User: A tryptophan sits near the end of my target, UPF0102 protein A2621_00360 from Alphaproteobacteria, at a site it shares with a neighboring helix. My binder is an antibody Fv.

Target: MKTDKSQRGTLSYKKGLWAEEWGALVLRLKGHRILEKRYKTPGGEIDLITETLDHIVFVEVKARATLSEAAYALTPKQKSRLHTAALYYLQRNPSVKKCRFDVLLVKPGSFPVHLKNILWNE

Starting design: VH: EVQLQQSGVELVRAGSSVKMSCKASGYIFKNHVMNWVKQRPGQGLEWIGYNFAAIDSTTYNEKFKGKTTLTVDKSSNTAYMQLRSLTSEDSAVYFCARDFLENLDYYFDYWGQGTTLTVSS VL: DIQMTQIPSSLSASLGDRVSISCRASQDISKALNWYQQKPDGTIKLLIYFASSLQSGVPSRFSGSGSGTDYSLTISNLEQEDIATYFCQQGLSLPWTFGGGTKLEIK

Here is the predicted structure of the unmutated complex.
Amino acid sequence: MKTDKSQRGTLSYKKGLWAEEWGALVLRLKGHRILEKRYKTPGGEIDLITETLDHIVFVEVKARATLSEAAYALTPKQKSRLHTAALYYLQRNPSVKKCRFDVLLVKPGSFPVHLKNILWNE
Amino acid sequence: EVQLQQSGVELVRAGSSVKMSCKASGYIFKNHVMNWVKQRPGQGLEWIGYNFAAIDSTTYNEKFKGKTTLTVDKSSNTAYMQLRSLTSEDSAVYFCARDFLENLDYYFDYWGQGTTLTVSS
Amino acid sequence: DIQMTQIPSSLSASLGDRVSISCRASQDISKALNWYQQKPDGTIKLLIYFASSLQSGVPSRFSGSGSGTDYSLTISNLEQEDIATYFCQQGLSLPWTFGGGTKLEIK
């Protein structure tokens, strides 16, 4: 009986310039101003940092072949990287606006799915 | 100038609870992490936990989970620490401290003056 | 948890001396090592972050060095105001942990 080595494997779309540029365009159409793309820090990275009237928005862009619920959940490692990068940004770019985390799911041939205000507990 | 002003000395009975405060000024409060640190008389320093108000995140040292509750009031730039079920082991000076992240190093760049808690039987 | 071992636990020295305090981490902390001064009145301030970076307003007679697991704080030309307890702290991974402290007295 063969073990399926891909049973828990991540379907890997190379998250290239295209996915982030498409995500940025969609967010601009939704009224966001793009502040940063691929914001890198020693301890983490945020795909997009944007601004609305009320918020600074930290955005993770996930490129997937399917839009299953598991495909847009943030892993503990992803949350840790986002936390670190958001802290790094806010310490160096003061703003009185509220902060929020969003996930943008990008799939070829489909309009992106925008998950707003992902809760951050524990 | 960054300042962290802590509430005054506390003398409380064993078995009760206490809530102490740390009021921040001179910076955008929610954009920095606020830590709490315990120092027993003649002892070293022990990290309790923190709040990151911008994302409503609270993290505890496992040793203090269940003993402490850390909260913030963003409108008054104030962090709070509540200690419950007090025993003599809780008698200590408690500090609030802001941290800063540089080069994958988290360090406490500004400290409150400390709040002394004495638990009597 | 990353344990921090600080040596010596107390130290007595004369004005003008050069003294060093050692701090060892139980694992590589990649220079995420910070030094604090606690004055006799109990107040605490940052001296050095990232092993060797001097915090603004701290006299240049304070210096830090080290890498990996082994770090040190050096105070040159010791002054009366340097009477304090010194703590190291690792800032690499939670939980944040401190050394046991070094109480410095001047004879």

Model: That is W120. Numbering runs sequentially along each chain rather than by an antibody scheme. HC and LC mark the binder's heavy and light chains, and unmarked residues are the target's. Every structure and outcome here is a computed prediction, with no experiment behind it.

User: HC K30 hydrogen-bonds to the S95 and K97 backbone, HC S57 grazes H83 and W120, and HC E102 forms a salt bridge with R92. Could HC K30T + S57I + E102W cost the binder some grip?

Model: Yes, the predicted grip loosens greatly, and the candidate finds no reliable placement. Losing both lysine's reach and the salt bridge is a plausible cause.

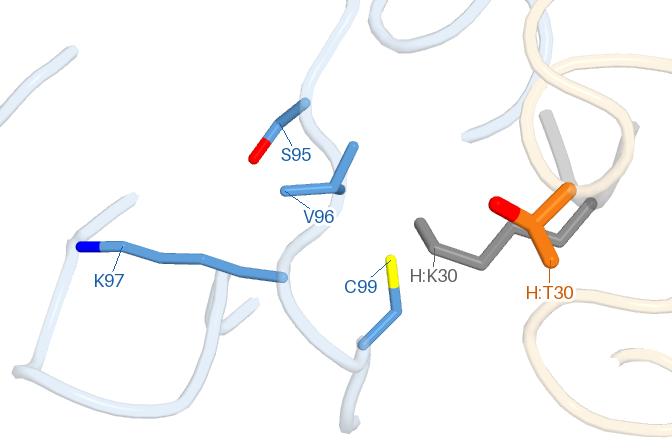
HC K30T overlaid on the earlier pose near S95, V96 and K97, with the old side chain gray, the new orange and target residues blue. Each close-up shows one of several predicted models, with close polar atoms joined by dashes; the discussion ignores those that don't recur across predictions.

User: HC F52 rests on H83 and L87, HC I55 on H83, F101 and W120, and HC L101 on Y88, with backbone hydrogen bonds to Q91 and R92. Is HC F52R + I55L + L101P worse at binding?

Model: Yes, it is predicted to be far worse, with no trustworthy pose. Arginine brings charge to a greasy patch and proline lacks a backbone NH, so either could be responsible.

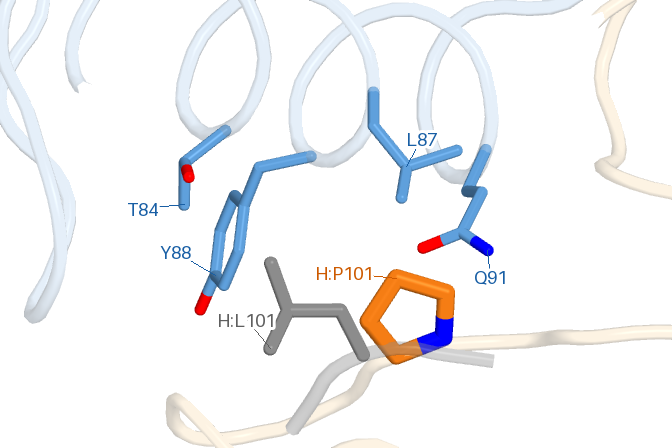
HC L101P overlaid on the earlier pose near L87, Y88 and Q91.

User: HC I28 lies against P94 and S95, and HC D56 brushes W120 and N121. Is HC I28S + F52I + D56E, which also replaces the ring on H83 and L87, a poorer binder?

Model: Yes, a much poorer one in the prediction, and its position is uncertain. The smaller side chains at HC 28 and 52 probably cover less of the target.

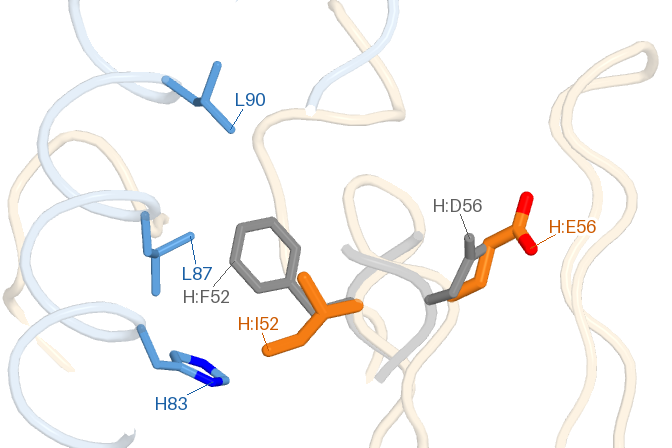
HC F52I + D56E overlaid on the earlier pose near H83, L87 and L90.

User: Say we engineer in HC I28T + Y50H + L101Q, changing the contacts with P94, H83 and Y88 respectively. Gain, loss or no real change?

Model: A large predicted loss, without a dependable pose. All three mutations add polarity, which may weaken the packing.

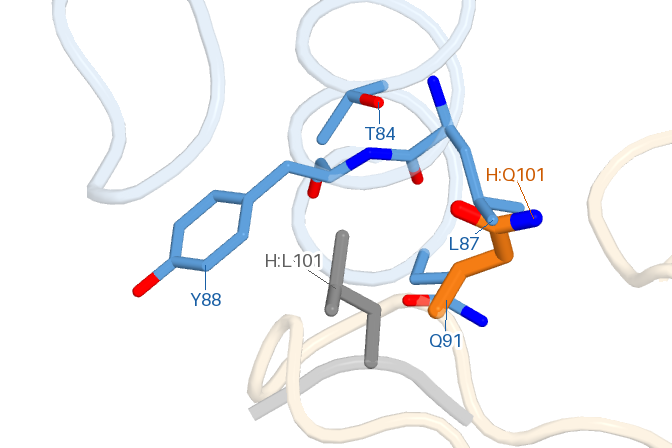
HC L101Q overlaid on the earlier pose near L87, Y88 and Q91.

User: HC F100 lies against Q91 and R92, HC E102 pairs with R92, and HC L104 touches P42. Tell me plainly whether HC F100Y + E102D + L104R helps or harms.

Model: It helps predicted binding and becomes the best design so far. All those contacts persist, and HC L101 now reaches L87 too. The CDR-H3 loop may sit more snugly, though no single mutation can take the credit.

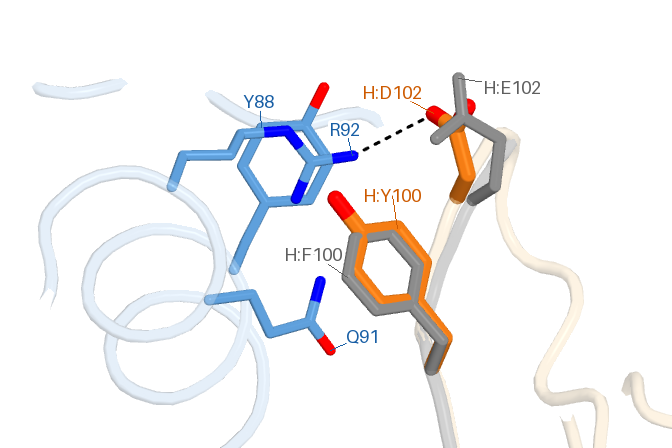
HC F100Y + E102D beside Y88, Q91 and R92.

User: HC D99 just reaches L87, while HC T58 and LC S30 make no lasting contact. Could HC T58I + HC D99S + LC S30D cost some grip?

Model: No, the predicted grip tightens, so these carry forward too. HC I58 grazes E122, HC S99 grazes Q91, and LC D30 stays clear. HC Y50 picks up packing against H83, while HC K30 loses its bond to S95. These small shifts don't clearly explain the gain.

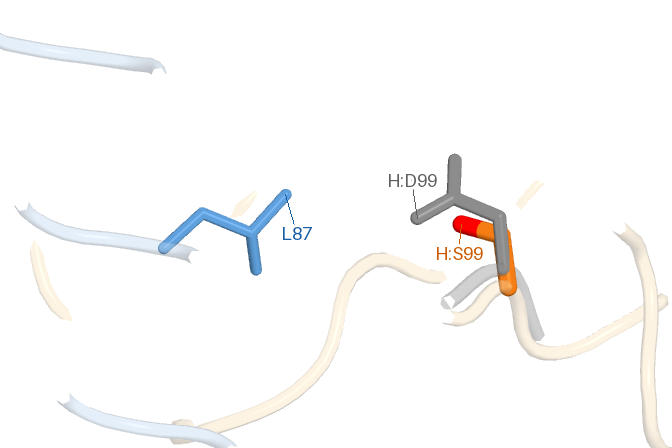
HC D99S beside L87.

User: HC N31 touches L90 and bonds to the S95 backbone, HC I58 grazes E122, and HC R104 meets P42. Is HC N31H + I58T + R104L worse than the best design so far?

Model: Yes, its predicted binding is worse. HC H31 adds a bond to the L90 backbone and packing against P94 and S95, and HC L104 adds G43 and a backbone bond to Y88. But HC T58 loses E122, HC I28 loses S95, and HC K30 stops packing against V96. The bulkier histidine may displace its neighbors.

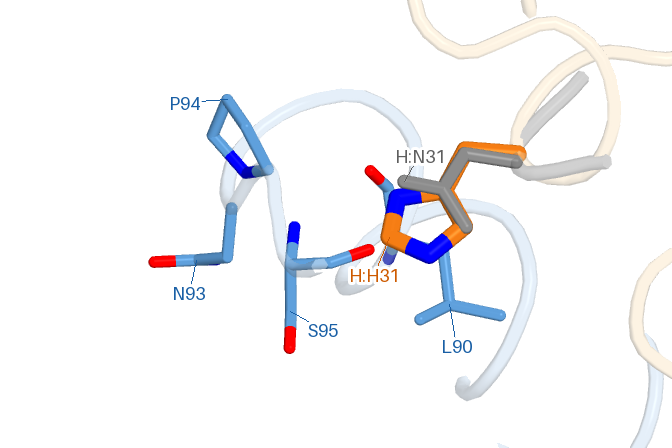
HC N31H beside L90, P94 and S95.

User: HC Y50 covers H83, HC F52 spans H83, L87 and L90, and HC L101 meets T84, L87 and Y88. Is HC Y50D + F52Y + L101T a poorer binder?

Model: Yes, far poorer by prediction, with no reliable docking. Trading a ring for a charge and shortening the leucine probably strips cover from the helix.

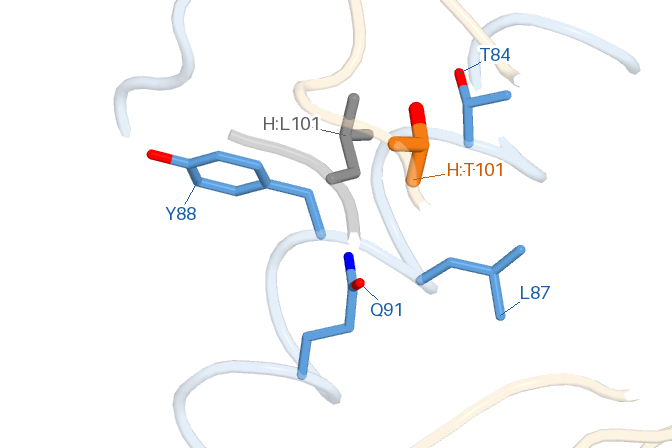
HC L101T beside T84, L87 and Y88.

User: HC H32 and HC Y100 both touch Q91, and HC N31 bonds to S95. Gain, loss or no real change with HC N31F + H32F + Y100F?

Model: A large computed loss, and the pose is unresolved. Phenylalanine at HC 31 cannot make a side-chain hydrogen bond and may crowd the target's loop.

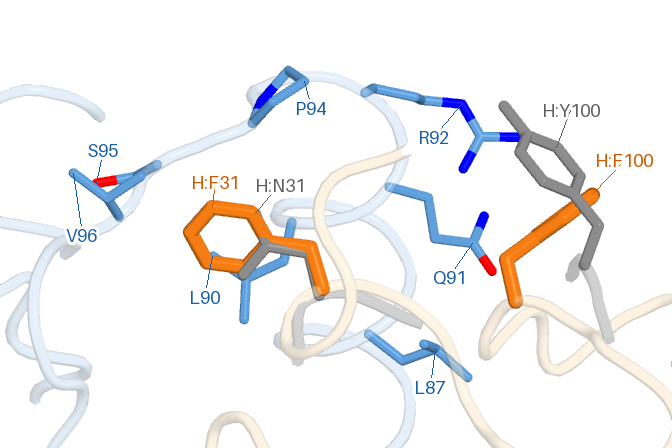
HC N31F + Y100F overlaid on the earlier pose near L90, Q91 and S95.

User: HC S57 skims H83 and W120, and HC Y100 rests on Q91. Does HC S57Y + Y100F help or harm?

Model: Neither, really: predicted binding is about the same, so the best design so far stands. HC Y57 lies against H83, W120 and E122, and HC F100 keeps Q91. Unless the effects cancel, both the added ring and the lost hydroxyl matter little.

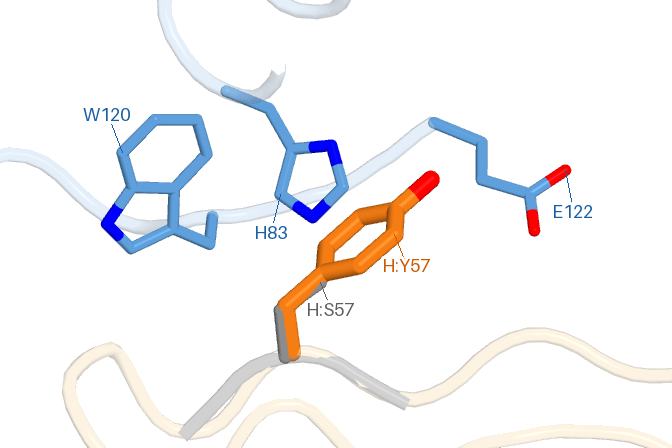
HC S57Y beside H83, W120 and E122.

User: HC N31 holds L90 and S95, HC R104 touches P42, and HC Y106 touches L87. Could HC N31I + R104I + Y106F cost some grip?

Model: Yes, the modelled grip loosens sharply. HC I104 and HC F106 keep those contacts, but HC I31 touches L90 and P94 without the S95 bond. HC I28 leaves P94 and S95, and HC H32 leaves Q91, suggesting that CDR-H1 is unseated.

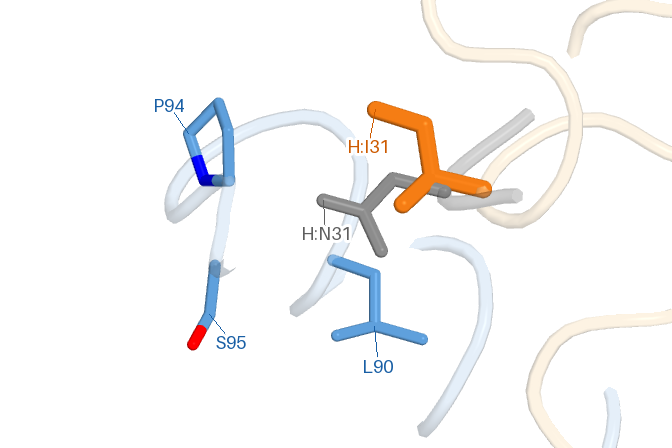
HC N31I beside L90, P94 and S95.

User: Is HC Y50G + F52E + Y100F worse at binding, given that the old rings cover H83, L87, L90 and Q91?

Model: Yes, far worse in the prediction, with no credible pose. HC Y100F is tolerated alongside HC S57Y, so the likelier cause is losing the two rings over H83.

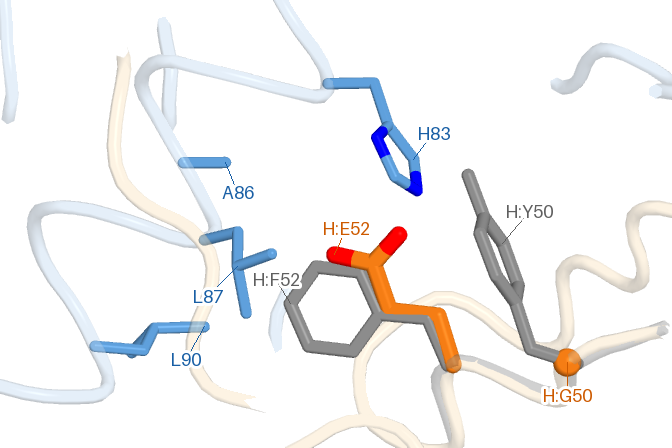
HC Y50G + F52E overlaid on the earlier pose near H83, L87 and L90.

User: HC V33 touches L87, and HC T59 has no regular partner. Is HC V33L + T59K a poorer binder?

Model: No, it is predicted to be better and becomes the best design so far. HC L33 stays on L87, and HC K59 has no regular partner either. The longer leucine may fill the space more fully, though an indirect effect of the lysine is possible.

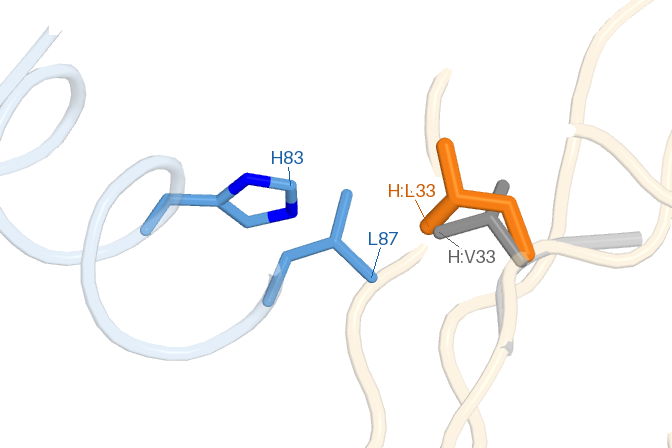
HC V33L beside H83 and L87.

User: HC K30 now bonds to the V96 and K97 backbone, HC Y50 bonds to H83, and HC D102 pairs with R92. Gain, loss or no real change with HC K30W + Y50L + D102W?

Model: A large predicted loss, with the placement in doubt. Removing three polar anchors at once is the likely reason.

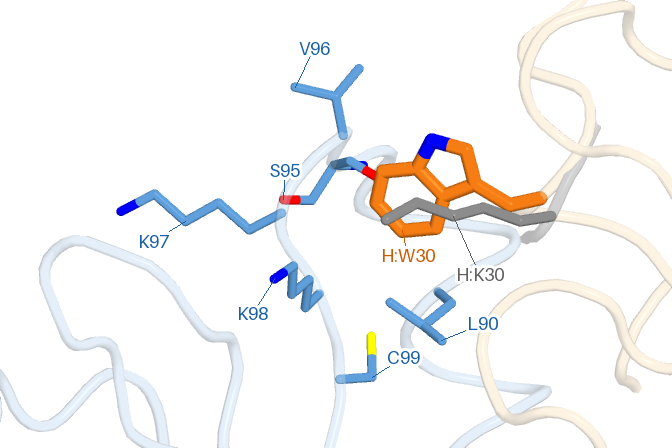
HC K30W overlaid on the earlier pose near V96, K97 and C99.

User: HC A54 sits against C99, and HC Y100 against Q91. Does HC A54L + Y100Q help or harm?

Model: It greatly harms predicted binding. HC L54 reaches L90 and C99, HC Q100 keeps Q91, and HC I28 gains V96. However, packing is lost between HC Y50 and H83, HC F52 and L90, and HC I55 and W120. Leucine may wedge CDR-H2 away, though the missing ring at HC 100 could also matter.

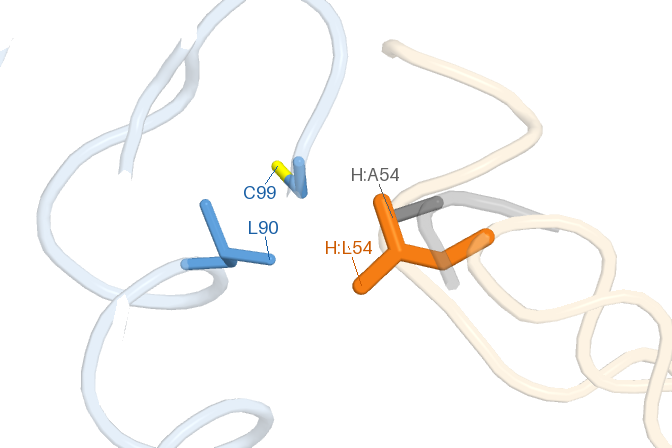
HC A54L beside L90 and C99.

User: HC Y50 and HC F52 cover H83, L87 and L90, and HC L101 covers L87 and Y88. Could HC Y50Q + F52I + L101T cost some grip?

Model: Yes, the predicted grip is far looser, and no pose is convincing. Smaller side chains probably leave the helix poorly covered.

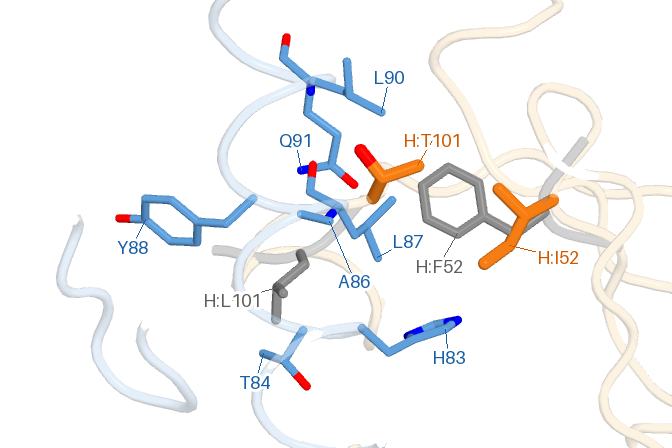
HC F52I + L101T overlaid on the earlier pose near H83, L87 and Y88.

User: Which design is best overall, and what does this target want?

Model: The best carries HC V33L + T58I + T59K + D99S + F100Y + E102D + L104R and LC S30D. It is predicted to bind far better than the start, with a confidently modelled interface.

Final design: VH: EVQLQQSGVELVRAGSSVKMSCKASGYIFKNHLMNWVKQRPGQGLEWIGYNFAAIDSIKYNEKFKGKTTLTVDKSSNTAYMQLRSLTSEDSAVYFCARSYLDNRDYYFDYWGQGTTLTVSS VL: DIQMTQIPSSLSASLGDRVSISCRASQDIDKALNWYQQKPDGTIKLLIYFASSLQSGVPSRFSGSGSGTDYSLTISNLEQEDIATYFCQQGLSLPWTFGGGTKLEIK

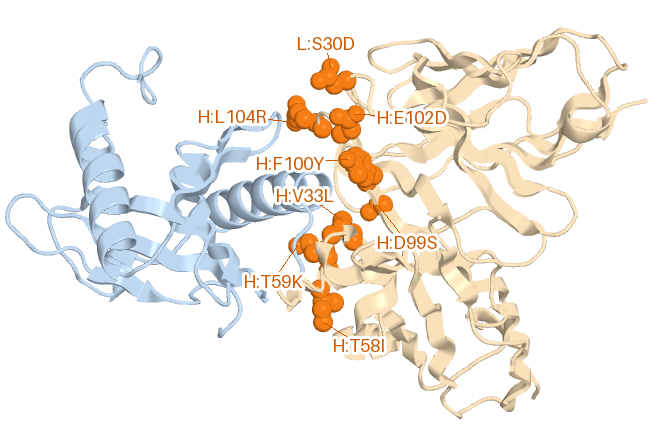
The whole final complex, with the target pale blue, the binder pale orange and changed side chains as orange spheres.

Model: The predictions favor covering the helix from H83 to R92 with rings at HC 50, 52, 100 and 106 and leucines at HC 33 and 101. Around that core, they favor an acid at HC 102 for R92, HC K30 and HC N31 bonding to the backbone from S95 to K97, and isoleucines at HC 28 and 55 for P94 and for F101 and W120.

They disfavor bulk at HC 31 or 54, tryptophan at HC 30 or 102, and smaller or charged replacements at HC 50, 52 and 101. Since mutations come in groups, these preferences are inferred. Extra contacts alone are a poor guide, especially when they come at the expense of neighboring ones.